Researcher: The target is ribosomal RNA small subunit methyltransferase E, from Bacteroidota.

Target sequence: MLLFYTPTISLTDTAFILDEAESKHAIKVLRLNAGDKINLVDGNGHFFEAEITQAHAKKCELNILSSHKEIKNKATIHIAIAPTKNNDRLEWFVEKATEIGITEITPLICQRSERKMLKTDRLEKTAIAAMKQSLKASLPKVNEPITFKDFIKITPKQSNLFIAHCLDNTEKHLVDVCTKNKETLVLIGPEGDFSKEEIDLAIKNHFKPISLGKSRLRTETAGIVACHTINLLNE

Starting minibinder: HRNFSDADNELVQAFLRRLREAIREFPGRSLREAEREHREIQAALKENLERIADHPGFQEIQRLLREFHRLIQEQRRRQ

The predicted pose of the binder on its target:
């Protein structure tokens, strides 16, 4: 299946012109011709089947043959995760979480974060590529970086608010406390873990401390384990 | 499941009737008139997407809109 990302397509379109980047990919890289069929995703949960009508390398023209909704779980997965020192590790998290089916990602600037600033444009591009590679039609939302304190202020109360913390296995595992078929938010801390002040603030604001297992995990690994645990629970 | 008003149901039926009529009348209309009707229906649908995109009848609206477009394209190629 050949997938192209077309965020501007409408459910009412009968024809469509690929942007320059996707046109170049279709025509120059993949060497497609008029009459070839491709698939489009709008990033908002819709697949489209299309046929190339004019194989123009900058303005590839399509007829839209059909569309359908992606079948998705109603449960949503939001991971607020401390940026890693190396952007490649955070990009890896975004890629793999998108493959699993995350719905929202927030870079969370913590007291012990080594990085306090982050540009999200590469993360967004990584999510787009991962969505296409994993044959999905829904693009996870990559939020702007926000401080821990500010994030807690804007988070509405809900049943599935969790903060992952490195404890001596005294906390219940995420799988044991997460309620199925609900919106779930998990906070994942930096390599040095959350500060006591951060943990106390989260608990005061209805976040439940949880374990992700007995092993100490790197930040990006903990994010994936949390994402997969929630995804598996809602299968 | 029943989250569509009687007004929303009537709107979907109106689009279906309009599209069926456009297709039925296509042989007797000029290409210019057909193209205009297609654009007007498309614009009206786009304006109402939030009300009707999840309606069970919307897929048939889409199918008919694409069928109408295909008829227009075939006529244009013959000119």
């Amino acid at each position: 299946m050949l997938l192209f990302y077309t965020p501007t397509i409408s459910l009412t379109d009968t024809a469509f012109i690929l942007d320059e980047a996707e046109s170049k990919h279709a025509i120059k890289v993949l060497r497609l011709n008029a009459g070839d069929k491709i698939n489009l995703v709008d990033g908002n949960g819709h697949f489209f089947e299309a046929e190339i009508t004019q194989a123009h390398a900058k303005k590839c023209e399509l007829n839209i043959l059909s569309s359908h909704k992606e079948i998705k779980n109603k449960a949503t997965i939001h991971i607020a995760i401390a940026p890693t020192k190396n952007n490649d590790r955070l990009e890896w998290f975004v890629e793999k979480a998108t493959e699993i089916g995350i719905t929202e990602i927030t870079p969370l600037i913590c007291q012990r974060s080594e990085r306090k600033m982050l540009k999200t444009d590469r993360l967004e591009k990584t999510a787009i590529a991962a969505m296409k590679q994993s044959l999905k039609a829904s693009l996870p939302k990559v939020n702007e970086p926000i401080t821990f304190k500010d994030f807690i202020k804007i988070t509405p109360k809900q049943s599935n608010l969790f903060i992952a913390h490195c404890l001596d296995n005294t906390e219940k595992h995420l799988v044991d406390v997460c309620t199925k078929n609900k919106e779930t938010l998990v906070l994942i801390g930096p390599e040095g873990d959350f500060s006591k002040e951060e943990i106390d603030l989260a608990i005061k604001n209805h976040f439940k401390p949880i374990s992700l297992g007995k092993s100490r995990l790197r930040t990006e690994t903990a994010g994936i384990v949390a994402c997969h645990t929630i995804n598996l629970l809602n299968e | 499941h029943r989250n569509f008003s009687d007004a929303d149901n009537e709107l979907v039926q109106a689009f279906l009737r309009r599209l069926r009529e456009a297709i039925r009348e296509f042989p007797g209309r000029s290409l210019r008139e057909a193209e205009r009707e297609h654009r007007e229906i498309q614009a009206a649908l786009k304006e109402n997407l939030e009300r009707i995109a999840d309606h069970p009848g919307f897929q048939e609206i889409q199918r008919l809109l694409r069928e109408f477009h295909r008829l227009i394209q075939e006529q244009r190629r013959r000119q």

Modeller: All structures and effects on binding discussed here are computed, not measured.

Researcher: What happens with binder changes Gln42 to Phe and His69 to Arg?

Modeller: The variant ranks far lower than the start, and has no reliable predicted placement. In binder helix 2, Gln42 hydrogen-bonds to the backbone of target Thr12, which Phe cannot do. In helix 3, His69 bonds to target Thr14 and Asn63. Losing either could matter.

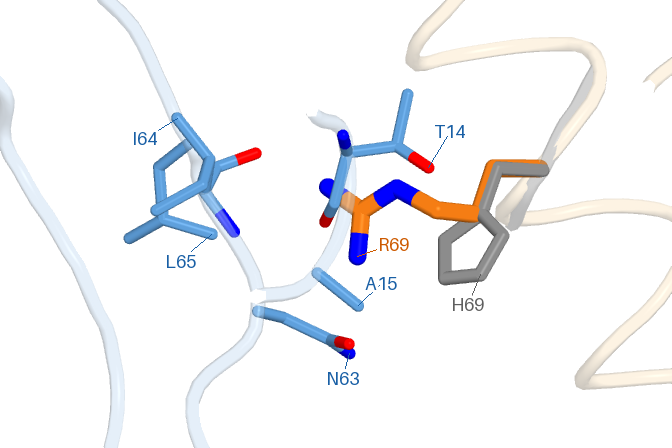
His69 to Arg is overlaid on the earlier pose, with the old side chain gray, the new one orange, and target residues including Thr14 and Asn63 blue. Each close-up shows one of several predicted models, with close polar atoms joined by dashes; the discussion ignores those that don't recur across predictions.

Researcher: What about Leu49 to Thr, Ala53 to Glu and Arg66 to Thr?

Modeller: This ranks lower than the start. Glu53, in a binder loop, gains packing against target Leu11. However, the shorter threonines only graze the target, where Leu49 rested on its Thr12 and Arg66 on its Ile64, Leu65 and Ser66. Lost reach is a plausible cause.

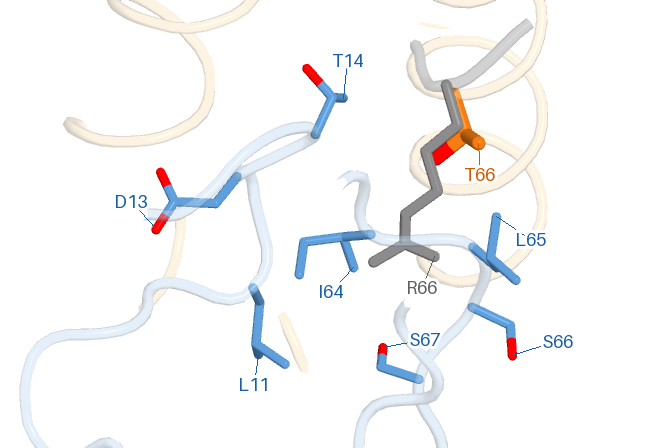
Arg66 to Thr is shown beside target Ile64, Leu65 and Ser66.

Researcher: And Leu49 to His with Phe58 to Leu?

Modeller: It ranks far lower, with no dependable docking. The original side chains cover target Thr12 and Leu11 respectively, and a more polar residue paired with a smaller one may shelter that loop poorly.

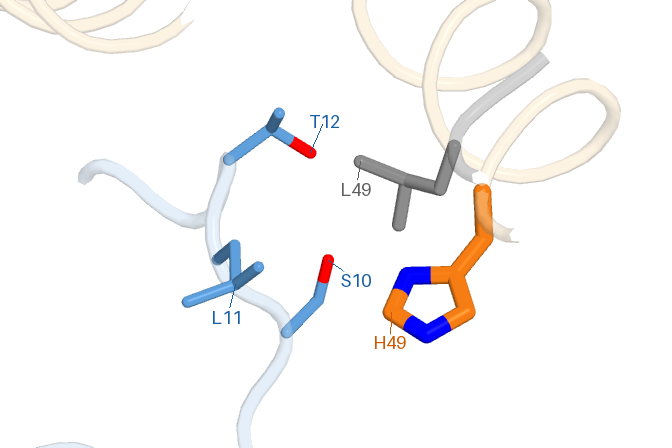
Leu49 to His appears near target Ser10, Leu11 and Thr12.

Researcher: How do Gln42 to Lys, Leu45 to Gln and Phe58 to Asn fare?

Modeller: Together they rank far lower, and the binder's position becomes uncertain. Gln42's backbone bond to target Thr12 is at risk, while polar amides replace the hydrophobic groups against target Thr12 and Leu11. Their separate effects are unknown.

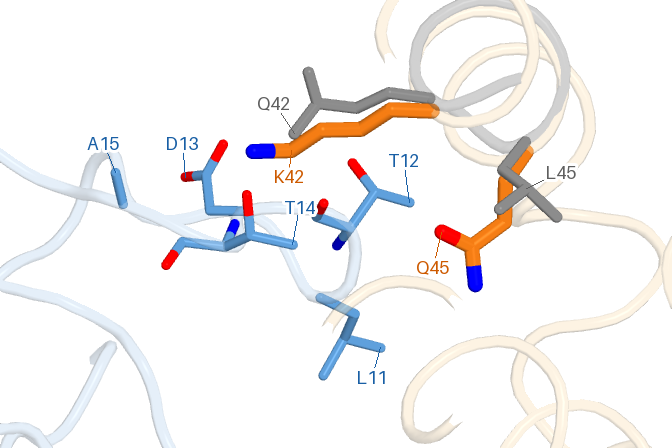
Gln42 to Lys and Leu45 to Gln are overlaid on the earlier pose near target Leu11, Thr12 and Asp13.

Researcher: What follows from Leu45 to Met and Leu65 to Phe?

Modeller: The pair ranks lower than the start. Met45 still packs against target Thr12, but binder Phe65 keeps only target Thr14, whereas leucine touched both threonines. Shape may therefore matter as well as hydrophobicity.

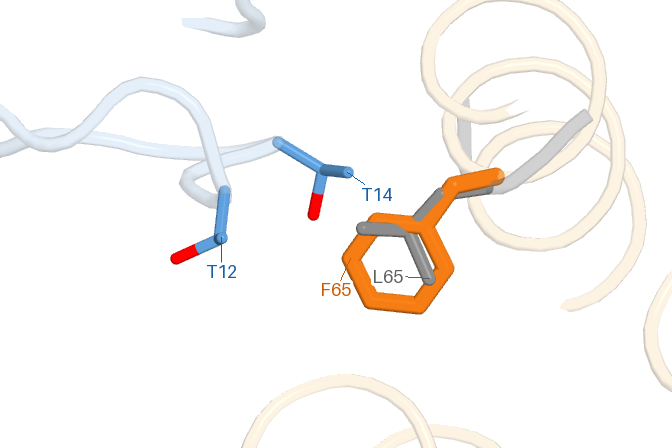
Binder Leu65 to Phe is drawn with target Thr12 and Thr14.

Researcher: Take Lys46 to Arg, Phe58 to Tyr and Leu65 to Ile.

Modeller: That variant ranks far lower, and yields no trustworthy complex. Lys46 only skims target Ser10 and Thr12, while binder Phe58 and Leu65 sit against the target loop. An added hydroxyl or shifted branching might disturb that fit.

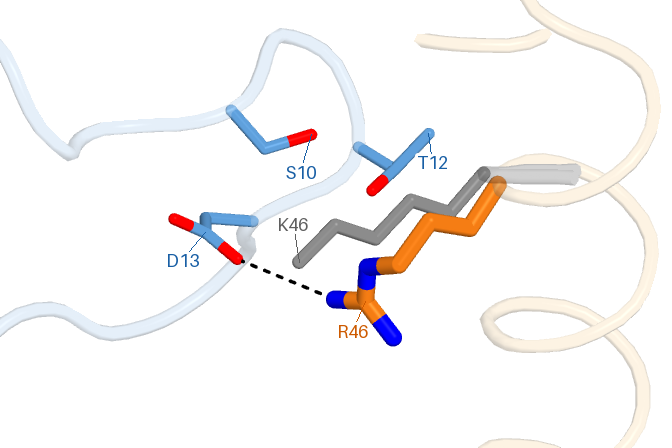
Lys46 to Arg is shown near target Ser10, Thr12 and Asp13.

Researcher: What about Asp54 to His and Leu65 to Pro?

Modeller: These rank lower than the start. Asp54's salt bridge from the binder loop to target Lys69 disappears, and proline, which can distort helices, hardly reaches target Thr14. Contacts shift elsewhere: binder His38 gains a hydrogen bond to that threonine as His69 loses one, and Gln73 releases target Asn63.

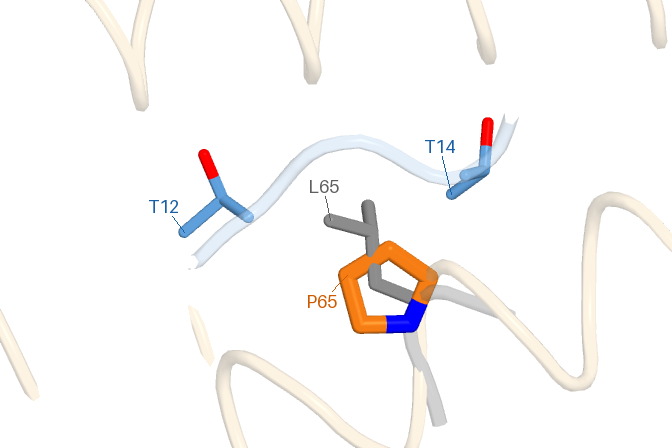
Binder Leu65 to Pro appears beside target Thr12 and Thr14.

Researcher: And Arg66 to Lys with Gln73 to Ala?

Modeller: The result ranks far lower. Lys66 still lies against target Ile64 and Leu65, trading Ser66 for Thr14, but Ala73 cannot hydrogen-bond to target Asn63. Binder Leu45 also loses its packing on target Thr12. The missing bond may contribute, though it is not isolated.

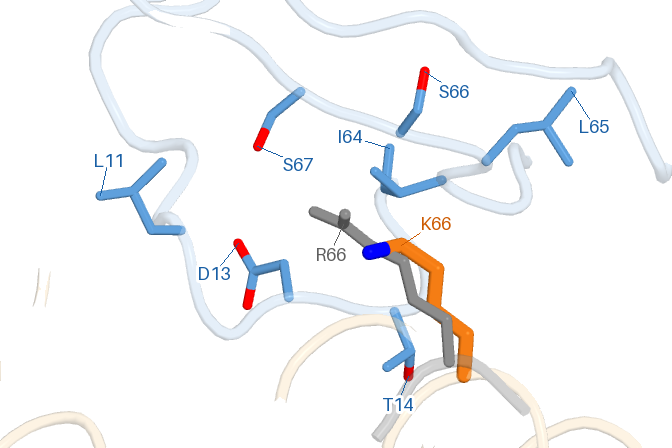
Arg66 to Lys is drawn with target Thr14, Ile64, Leu65 and Ser66.

Researcher: How do Ala53 to Glu, Phe58 to Trp and His69 to Arg compare?

Modeller: They rank far lower than the start, without a credible bound arrangement. Ala53 scarcely meets target Leu11, but Phe58 already packs there, so Trp may crowd it. Arg may also be too long to reproduce His69's bonds to target Thr14 and Asn63.

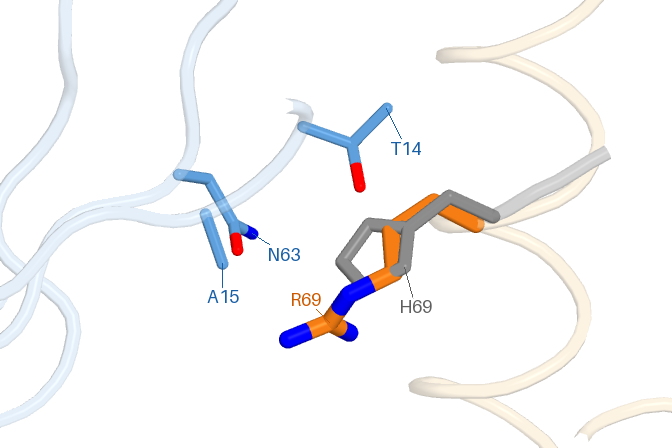
His69 to Arg is shown with target Thr14, Ala15 and Asn63.

Researcher: What of Gln42 to Glu and Arg66 to Gln?

Modeller: This too ranks far lower, with its placement unresolved. Glu lacks the amide donor that Gln42 may offer the backbone of target Thr12, and Gln66 has less reach than Arg along the target strand from Ile64 to Ser66.

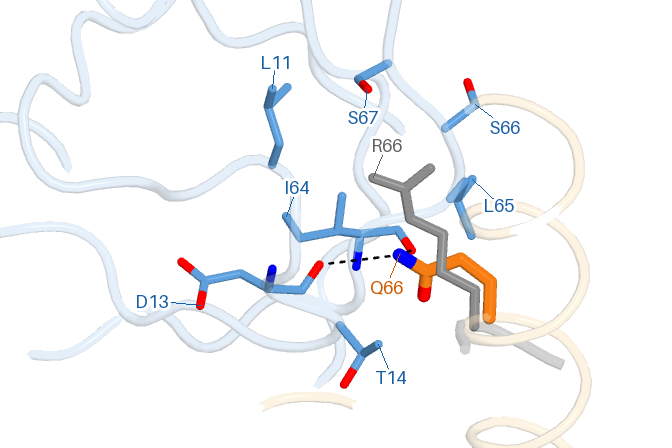
Arg66 to Gln appears alongside target Ile64, Leu65 and Ser66.

Researcher: Take Lys46 to Arg, Ala53 to Glu and Gln75 to Arg.

Modeller: It ranks about level with the start, which remains the running best. Where Lys46 made glancing contact, Arg46 packs and hydrogen-bonds with target Thr12 and forms a salt bridge with target Asp13. Glu53 settles against target Leu11, while binder position 75 stays unengaged. The added contacts bring no net predicted gain.

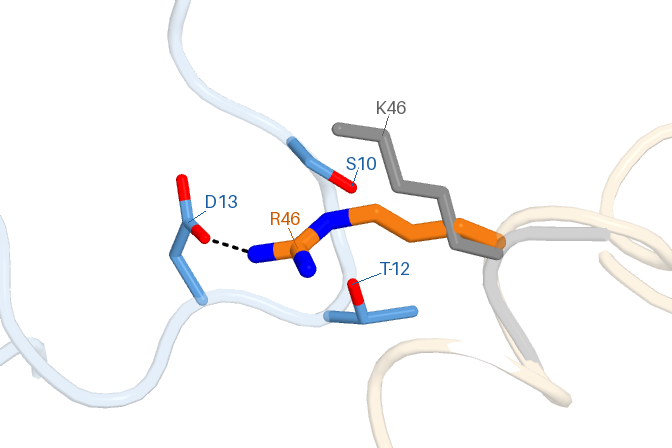
Lys46 to Arg is drawn beside target Ser10, Thr12 and Asp13.

Researcher: What about His38 to Phe and Gly57 to Glu?

Modeller: This ranks higher, and both changes enter the running best. In helix 2, Phe38 packs against target Thr14 as histidine did, perhaps suiting its methyl group better. Position 57 has no lasting target contact before or after, but replacing glycine could steady helix 3. Either might explain the gain, which comes despite Arg66 leaving target Ser66 and His69 losing its bond to target Asn63.

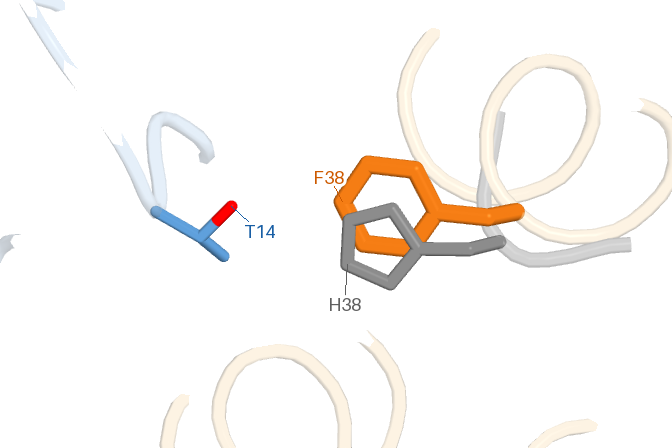
His38 to Phe is shown beside target Thr14.

Researcher: And Leu65 to Gln with Gln73 to Ser?

Modeller: Against the new running best, it ranks far lower. Binder Gln65 keeps contact with target Thr14, but exchanges packing on target Thr12 for a backbone hydrogen bond. Ser73 loses the bond to target Asn63, probably because it is too short. The new polar contact apparently does not compensate.

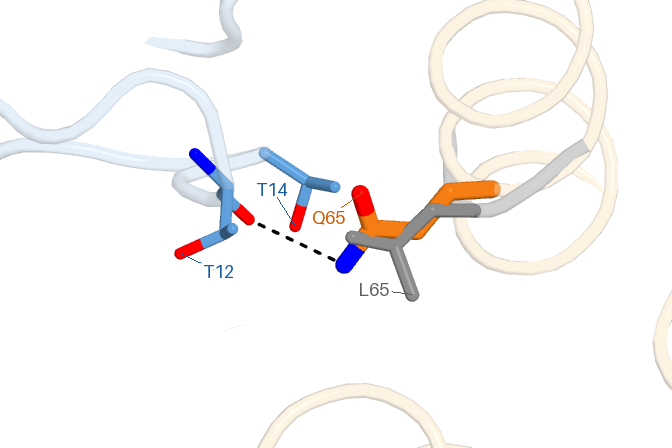
Binder Leu65 to Gln appears with target Thr12 and Thr14.

Researcher: How do Gln62 to Phe and Arg70 to Tyr fare?

Modeller: They rank about the same as the running best and are not kept. In helix 3, Gln62's bonds to target Ser67 and the Leu11 backbone give way to Phe packing on target Asp13, Thr14, Ile64 and Ser66. Tyr70 loses Arg70's bond to the backbone of target Ile64. New packing may offset the lost bonds.

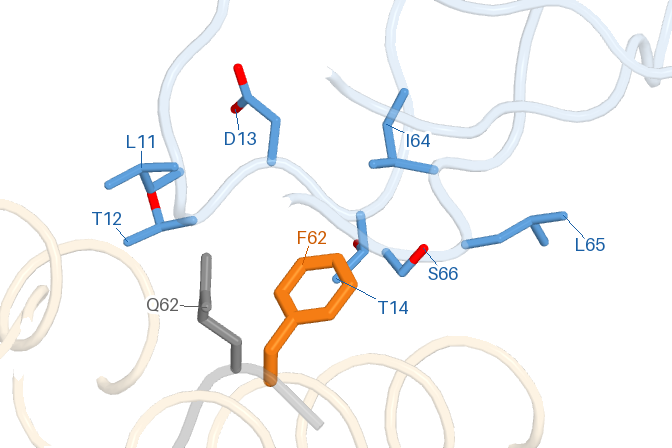
Gln62 to Phe is drawn with target Asp13, Thr14, Ile64 and Ser66.

Researcher: What happens with Phe38 to Ser and Leu65 to Thr?

Modeller: The variant ranks far lower, and no convincing docking emerges. Both original side chains press against target Thr14, and the leucine also covers target Thr12. Small polar replacements probably leave those surfaces exposed.

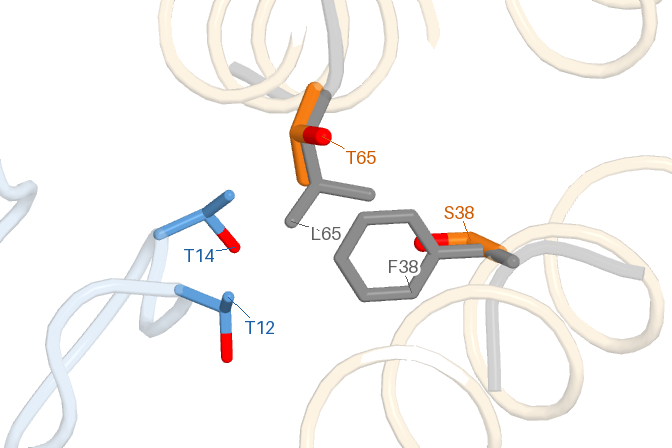
Binder Leu65 to Thr and Phe38 to Ser are shown near target Thr12 and Thr14.

Researcher: And Ala34 to Ser, Leu45 to Ile and Ala53 to Gln?

Modeller: These rank higher, so all three carry forward. In the previous running best, Leu45 only brushes target Thr12 and Ala53 only brushes target Leu11. Ile45 and Gln53 now pack against them, suggesting a closer fit around the loop. Position 34 in helix 2 makes no steady contact either way, and no single change can take the credit.

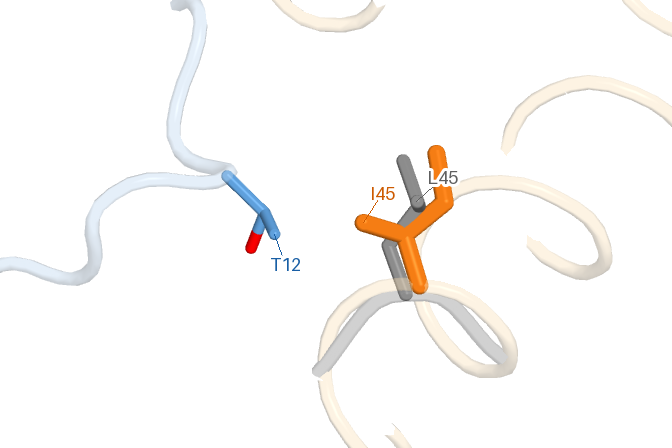
Leu45 to Ile appears beside target Thr12.

Researcher: What about Phe38 to Tyr, Phe58 to Met and Leu65 to Tyr?

Modeller: That ranks far lower than the running best, leaving the bound position in doubt. The tyrosines add bulk and hydroxyls where nonpolar groups met target Thr14, while Met removes the ring against target Leu11. Crowding or poorer packing could be responsible.

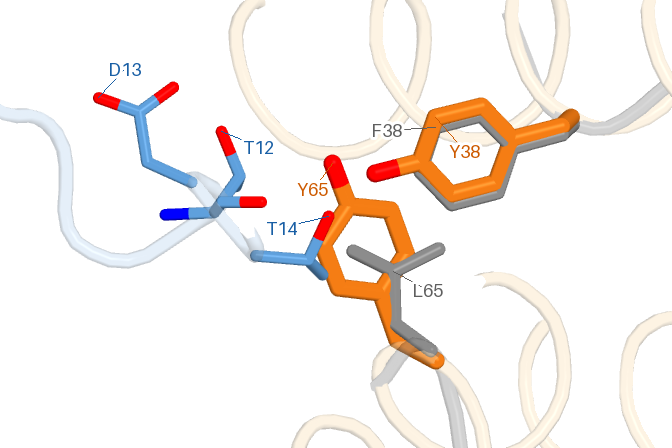
Binder Leu65 to Tyr and Phe38 to Tyr are overlaid on the earlier pose near target Thr12, Asp13 and Thr14.

Researcher: And Gln42 to Lys with Phe58 to Leu?

Modeller: The pair ranks far lower. Lys42 loses the backbone bond to target Thr12 and merely skirts it and Asp13, while Leu58 scarcely reaches target Leu11. Binder Gln53, Leu65 and Gln73 lose contacts too, suggesting a wider loosening.

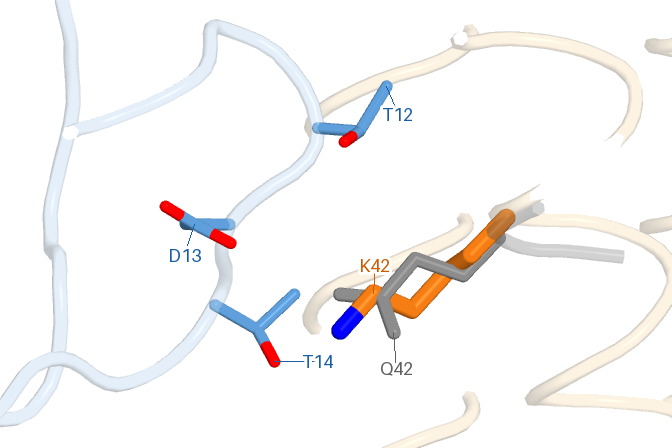
Gln42 to Lys is drawn with target Thr12, Asp13 and Thr14.

Researcher: Which design is best overall?

Modeller: The one carrying Ala34 to Ser, His38 to Phe, Leu45 to Ile, Ala53 to Gln and Gly57 to Glu. It ranks far higher than the start, and its interface is predicted with confidence.

Final sequence: HRNFSDADNELVQAFLRRLREAIREFPGRSLRESEREFREIQAAIKENLERIQDHPEFQEIQRLLREFHRLIQEQRRRQ

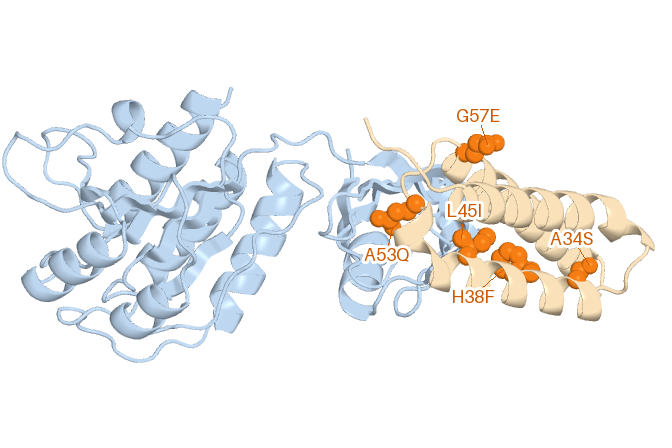
The whole final complex shows the target in pale blue and the binder in pale orange, with side chains that differ from the start as orange spheres.

Researcher: What does this target want from a binder?

Modeller: The predictions favor closely fitted, mostly nonpolar packing around the target loop. Binder Phe58 and Gln53 meet target Leu11, Ile45 and Leu49 meet target Thr12, and Phe38 meets target Thr14. Binder Leu65 spans both threonines.

Around that packing, they favor polar side chains with enough reach. Gln42 bonds to the backbone of target Thr12, His69 to target Thr14, and Gln73 to target Asn63, while Asp54 pairs with target Lys69. Binder Gln62, Arg66 and Arg70 add bonds to the target backbone, although positions 62 and 70 tolerate a joint aromatic replacement.

They argue against replacing binder Phe58, Leu65 or Gln42, shortening Arg66 or Gln73, making Leu49 polar, or putting Arg at 69. Every such variant ranks lower, though always with other changes present. Extra contacts alone do not ensure stronger predicted binding.